# Changing a minibinder against a Streptomyces phosphoesterase HXTX domain-containing protein

The surface this binder covers is made of an alanine-rich helix, a neighbouring strand and the target's amino terminus. It is largely nonpolar, with an aspartate on the helix and an arginine on the strand. The target is a phosphoesterase HXTX domain-containing protein from Streptomyces, possibly a single domain of it, and the 65-residue minibinder meets it mainly through its fourth helix.

Target sequence: MMASQTVNAFVSLRLPHELVDALVAVQGEHAERVEPQQPDHMHITLGFLHDADAGTLADAAATLSSGRWTAPVLRLTGEVRHGSWQLGKDPAYRYDDQVVQKQEQVRLGIERTPELTTLYTQITEHLGIGEDSFWPHVTLGVARQDFPVTDAAAMNLPSMAKPAPSVELQQEITVSDFRVLVATSLA

Starting binder: MLSKEFIEIAKKIVKENGGKKFKSFTDEDVNDPEVLKKLPKSVKVKIATVAKLEGLDDFIKALLA

Here is the predicted structure of the unmutated complex.
């Protein structure tokens, strides 16, 4: 029973399967340097619900399920950044230089189209969440050692553009284990 | 089967969101598939979300059937 308990949750876009397949190929090409993110865990985070109780999650789930959300077309920008996930639960540990020393996520930028920005704004406003800035990205995996930006720029990233199939509310069970609480198709 | 705590949460969700039709929603109603399927979609989504946090897969199947 979750009446007195809270969990960390987040709202995310599921990637189209074509993009996932292409990124799995990139993971394979770089396996010596990057521990791959599980394909089913690839996503674009729109916002976090920190320490959410069951009522908050139920309300968020209903809001996502009842809304009419337009599917944004997703395209990689070619930008690669390193950042920390294990320390990202604290806002002070976002992907600044200090965080890179403690965790080395390889993150791929997603083009911030008007459609994606609109969806982000709509969802975060309806849910009462949001952050100072929005840099949409997909985590490819964790660097096994220093992964220089110039090497990352040579990753032969896919150039496809495909619509996001769904938006999801997910519970973070551990840093590497997620549970989908609700998934809503995008139009 | 269903915990008292879950039943009370489900009744609260129905009371707060189900409107006039469900003002007297009871413990027995939580366990009645014919009543559950009449709930509005948004109410079902809220209850299913809480049930999912508790791992109540069989209940979720009945609720969303």

The structures and effects on binding described here are a prediction model's plausible guesses, and none has been measured. Each round makes one change to the best design so far and is judged against that design.

## Round 1: Lys20→Glu

Binder Lys20 sits in a loop and makes no lasting contact with the target. Lys20→Glu is expected to leave binding as is. The glutamate finds no partner either, which probably explains why reversing the charge matters so little. The starting design stays in place.

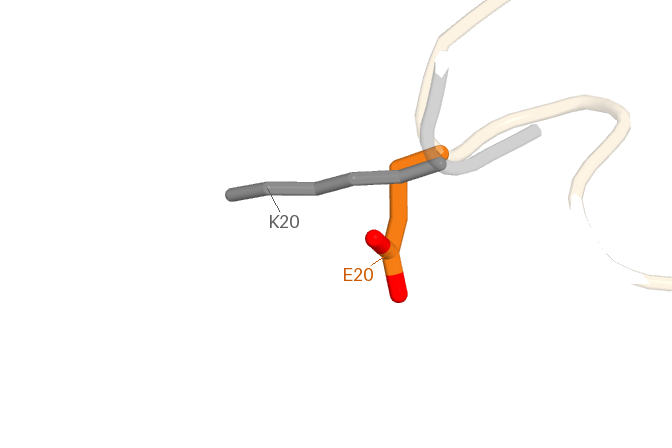
Lys20→Glu, with the old side chain gray and the new one orange; target residues, blue in close-ups, are too distant to appear here. Only one of the repeated predictions is pictured each time, with dashes for its possible hydrogen bonds; only those that persist from model to model count as bonds in the text.

## Round 2: Lys46→Tyr

Binder Lys46, on the fourth helix, lies against target Ala58, Asp59 and Ala62 and forms a salt bridge with the aspartate. The Lys46→Tyr variant's affinity is estimated to be far lower than that of the best design so far. No reliable bound arrangement emerges. Losing the positive charge and introducing a rigid ring may both contribute, and lysine stays.

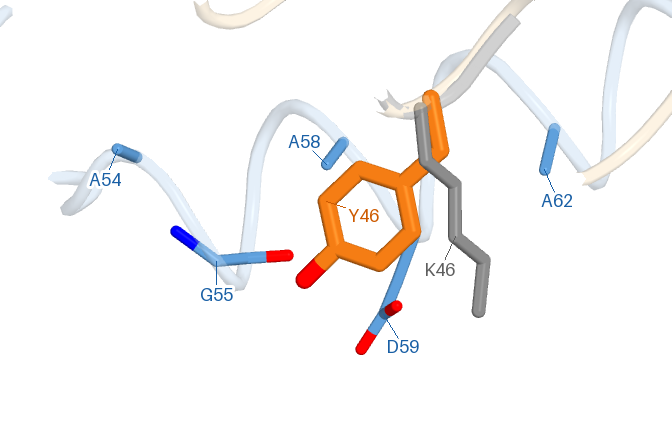
Lys46→Tyr laid onto the earlier design's pose, near target Ala58, Asp59 and Ala62.

## Round 3: Val50→Ile

Binder Val50, a helical turn further along, touches target Ala54. With Val50→Ile, predicted binding stays put. Isoleucine keeps that contact and also reaches target Ala58, so there seems to be room for an extra carbon but little reward for it. The change is not kept.

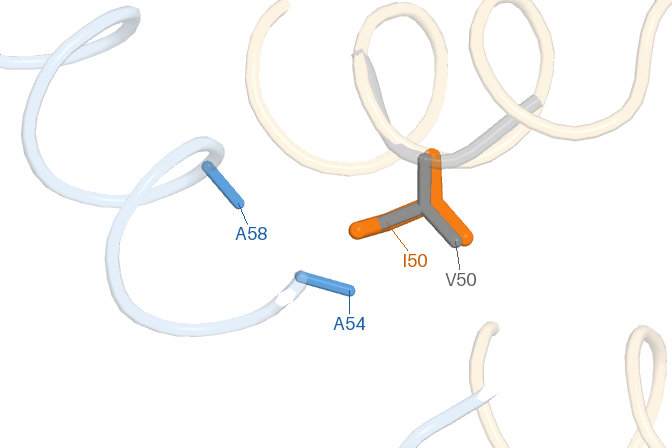
Val50→Ile beside target Ala54 and Ala58.

## Round 4: Lys52→Arg

Binder Lys52 links the fourth helix to the target's strand. Its backbone hydrogen-bonds to target Arg179, while its side chain bonds to the backbone of Val180 and rests on Leu181. The predicted outcome of Lys52→Arg is no real change in binding.

Arginine keeps the other contacts but bonds to the backbone of target Leu181 in place of Val180, and binder Leu53 gains a backbone hydrogen bond to target Arg179. One long, positive hydrogen-bond donor apparently substitutes for another. Lysine is retained.

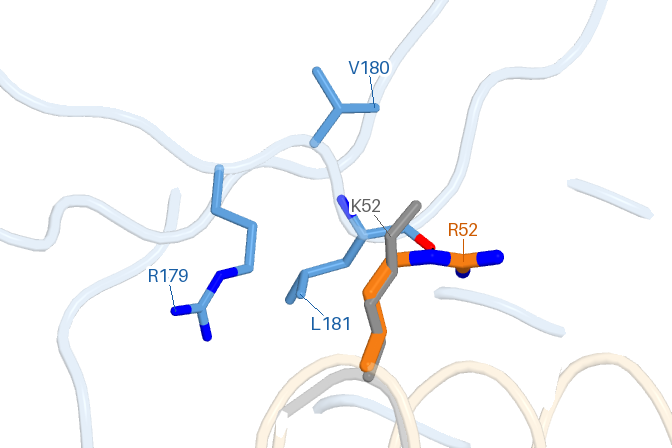
Lys52→Arg with target Arg179, Val180 and Leu181.

## Round 5: Lys52→Ile

The same binder lysine, with its hydrogen bonds to the strand, now gives way to a branched hydrocarbon. Carrying Lys52→Ile, the binder is predicted to bind the target much less readily. It cannot be placed with confidence. Isoleucine is shorter and has no side-chain donor, so it plausibly loses the hold on the target's backbone. The change is dropped.

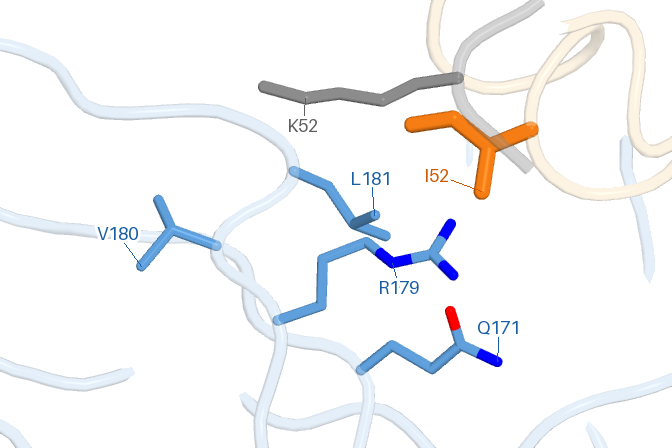
Lys52→Ile with target Gln171, Arg179, Val180 and Leu181.

## Round 6: Lys52→Glu

This change reverses the charge of binder Lys52 where it meets target Arg179, Val180 and Leu181. What Lys52→Glu produces in the model is weaker binding. Glutamate lies against Arg179 and Leu181, but the hydrogen bonds disappear and no salt bridge replaces them. Donating a hydrogen bond to the strand may matter more than complementing the nearby charge, and lysine stays.

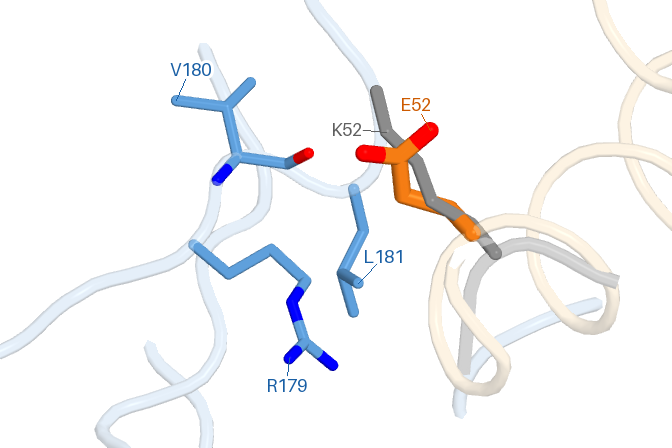
Lys52→Glu beside target Arg179, Val180 and Leu181.

## Round 7: Thr49→Ile

Binder Thr49, on the fourth helix, nestles among target Leu57, Ala58, Ala61 and Leu181. Thr49→Ile is expected to weaken binding greatly. Isoleucine touches the same residues, but binder Leu53 loses contact with target Leu181. The larger side chain may wedge the surfaces apart, even though its nonpolar chemistry matches the surroundings. Threonine stays.

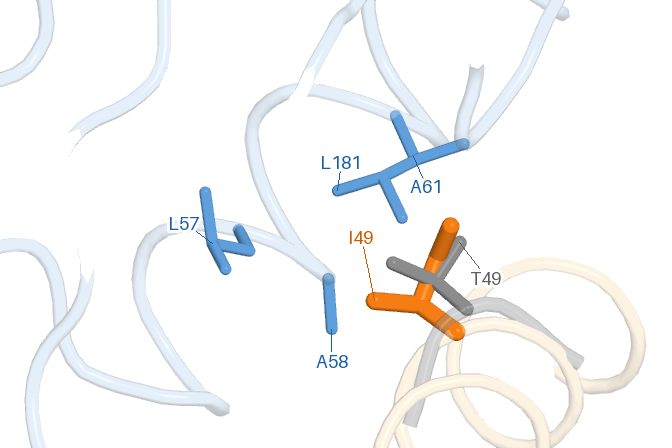
Thr49→Ile among target Leu57, Ala58, Ala61 and Leu181.

## Round 8: Lys38→Ser

Binder Lys38 belongs to the third helix and has no consistent partner on the target. The Lys38→Ser variant's affinity is estimated to be close to that of the best design so far. Serine also stays clear of the target, so the interface probably feels little difference. The change is set aside.

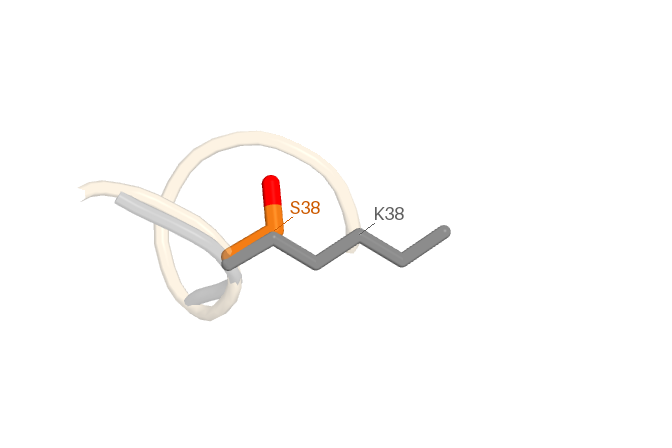
Lys38→Ser, with no target residue near enough to draw.

## Round 9: Val45→Pro

Binder Val45, early in the fourth helix, covers target Ala61 and Ser65. With Val45→Pro, computed binding goes down sharply. Proline retains only the Ser65 contact, and binder Lys46 no longer fits closely against target Asp59. Because proline lacks the backbone hydrogen used in helical bonding, it may distort this stretch as well as cover less surface. Valine stays.

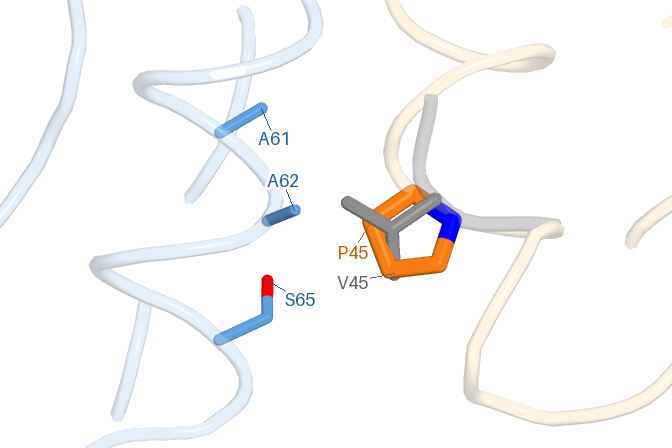
Val45→Pro with target Ala61, Ala62 and Ser65.

## Round 10: Glu54→Ala

Binder Glu54, late in the fourth helix, touches target Met2 and hydrogen-bonds to its backbone. The modelled outcome of Glu54→Ala is no real change in binding. Alanine loses the bond and only grazes Met2. Chain ends are often mobile, which could make this contact worth little. The change is not carried forward.

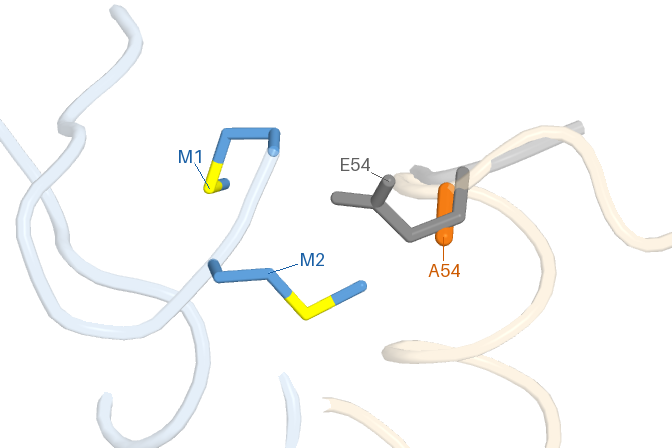
Glu54→Ala near target Met1 and Met2.

## Round 11: Val50→Met

Binder Val50, resting on target Ala54, is exchanged for a longer, unbranched residue. With Val50→Met, the binder is predicted to bind far less readily. Methionine still touches Ala54, so the contacts do not explain the loss. Since isoleucine is tolerated, a compact, branched shape may matter here. Valine is retained.

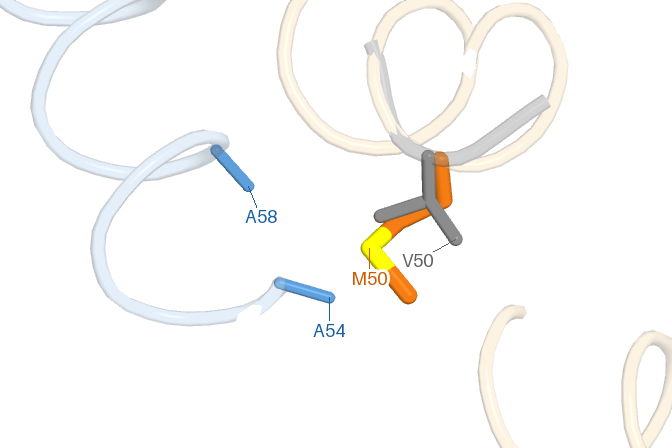
Val50→Met beside target Ala54 and Ala58.

## Round 12: Thr49→Met

Methionine next replaces binder Thr49, which touches both the target's helix and Leu181 on its strand. What Thr49→Met produces is much weaker predicted binding. The model finds no convincing placement for the binder. As with isoleucine, excess bulk is the likely cause, and flexibility does not seem to compensate. Threonine remains.

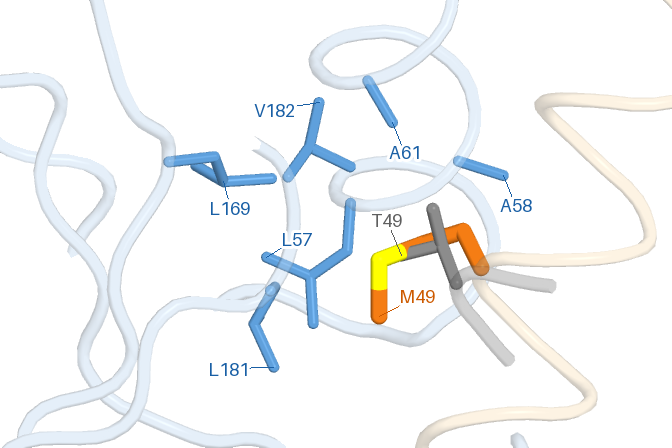
Thr49→Met with target Leu57, Ala58, Ala61, Leu169, Leu181 and Val182.

## Round 13: Val45→Lys

Here a long, charged side chain replaces binder Val45 over target Ala61 and Ser65. Val45→Lys is expected to weaken binding severely. The bound arrangement becomes too uncertain to assign contacts. Lysine may be too long for this close approach, and neither target residue can balance its charge. The change is discarded.

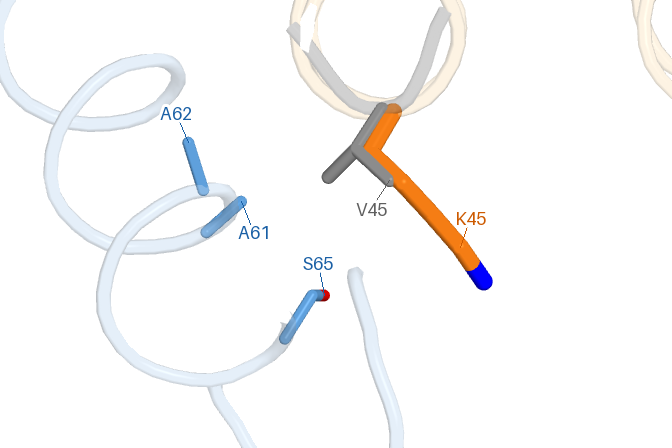
Val45→Lys near target Ala61, Ala62 and Ser65.

## Round 14: Lys46→Arg

Binder Lys46 lies across target Ala58 and Ala62 and pairs with Asp59. The Lys46→Arg variant's affinity is estimated to be higher than that of the best design so far. Arginine preserves the alanine contacts and the salt bridge, though it no longer packs against the aspartate. It gains no new partner, but its flat guanidinium group may pair with the carboxylate more favorably. This variant becomes the best design so far.

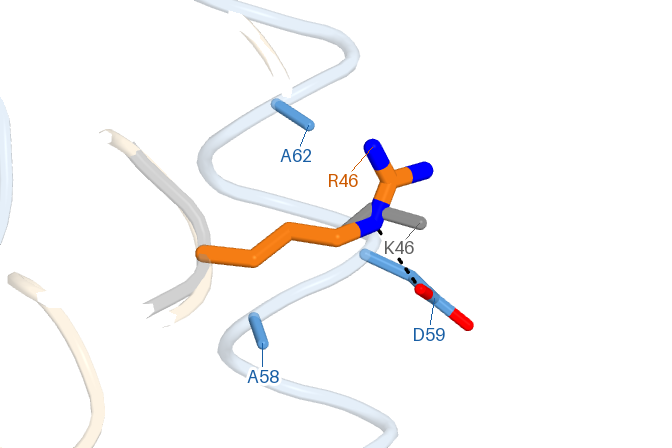
Lys46→Arg with target Ala58, Asp59 and Ala62.

## Round 15: Thr49→Val

In the design carrying Arg46, binder Thr49 still meets target Leu57, Ala58, Ala61 and Leu181. With Thr49→Val, which swaps a hydroxyl for a methyl, predicted binding holds steady. Valine keeps all these contacts except Ala61. Together with the isoleucine and methionine results, this suggests that size matters more here than the hydroxyl. Threonine is kept.

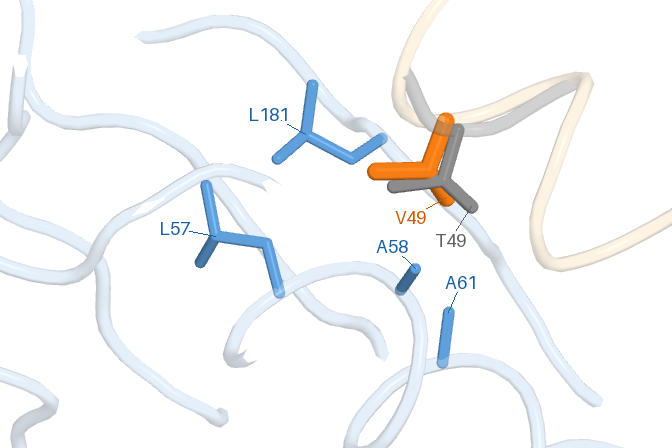
Thr49→Val among target Leu57, Ala58, Ala61 and Leu181.

## Round 16: Arg46→His

Binder Arg46 bridges to target Asp59 and leans on Ala58 and Ala62. The computed outcome of Arg46→His is a large loss of binding. The binder settles in a different position, with histidine against target Leu181. Short and mostly neutral, histidine probably cannot sustain the salt bridge, echoing the tyrosine result. Arginine stays.

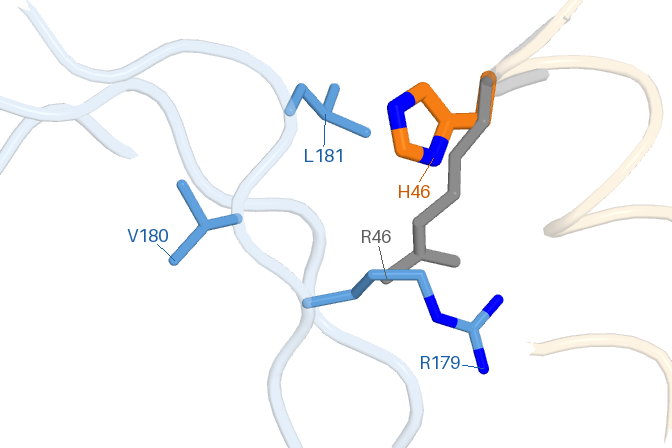
Arg46→His, with the earlier binder laid onto the variant's pose, near target Arg179, Val180 and Leu181.

## Round 17: Leu64→Glu

Binder Leu64, on the fifth helix, makes no persistent contact with the target. Carrying Leu64→Glu, the binder is predicted to bind more readily. Glutamate does not engage the target either, and binder Lys52 loses its hydrogen bond to the backbone of target Val180. These contacts do not explain the gain, though an indirect effect on the binder's fold is possible. The change is kept.

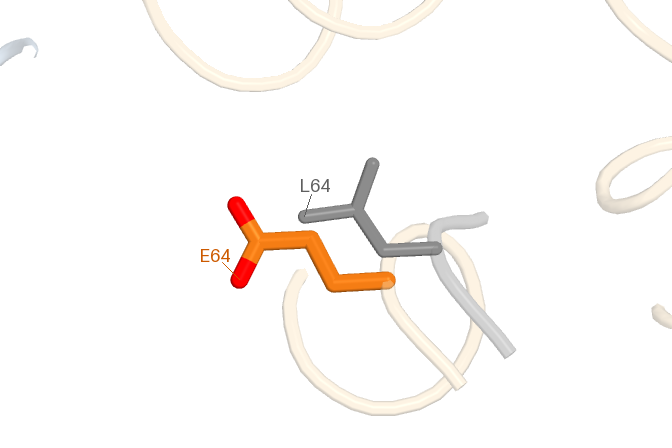
Leu64→Glu, with no target residue close enough to show.

## The design with Lys46→Arg and Leu64→Glu

The best design overall carries these two changes and is predicted to bind better than the starting one.

Final binder: MLSKEFIEIAKKIVKENGGKKFKSFTDEDVNDPEVLKKLPKSVKVRIATVAKLEGLDDFIKALEA

Its interface is modelled with confidence and remains centred on the fourth helix. Binder Lys52 now donates its side-chain hydrogen bond to the backbone of target Leu181, and binder Ile9 touches target Ala3.

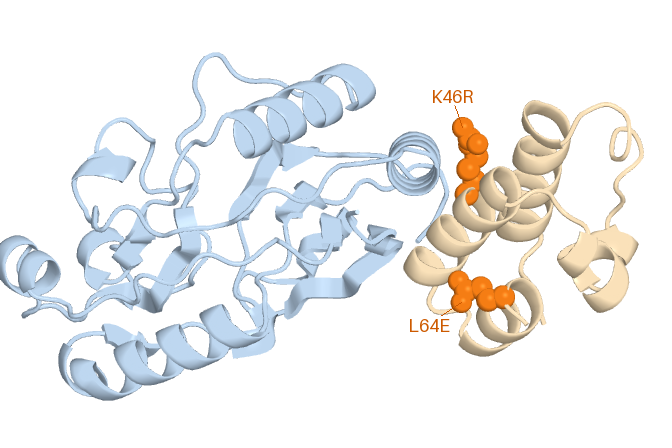
The final complex, with the target pale blue, the binder pale orange and the side chains of binder Arg46 and Glu64 as orange spheres.

## What this target wants from a binder

The predictions favor a helix that fits closely against the target through binder positions 45, 46, 49, 50, 52 and 53. Compact, branched side chains suit the alanine-rich surface: valine at 45, threonine or valine at 49, and valine or isoleucine at 50. Binder Leu53 covers target Ala54, Leu57 and Leu181, although no alternative is tested there.

Long, positive side chains are favored for the polar contacts. Arginine is preferred to lysine at 46, opposite target Asp59, while either serves at 52 to bond with the strand's backbone. Away from the interface, glutamate is favored at 64 for unclear reasons, and the changes tried at binder positions 20, 38 and 54 make little difference.

The predictions argue against proline or lysine at 45, tyrosine or histidine at 46, side chains larger than valine at 49, methionine at 50, and isoleucine or glutamate at 52. On this surface, matching the available space appears to count for more than adding nonpolar bulk.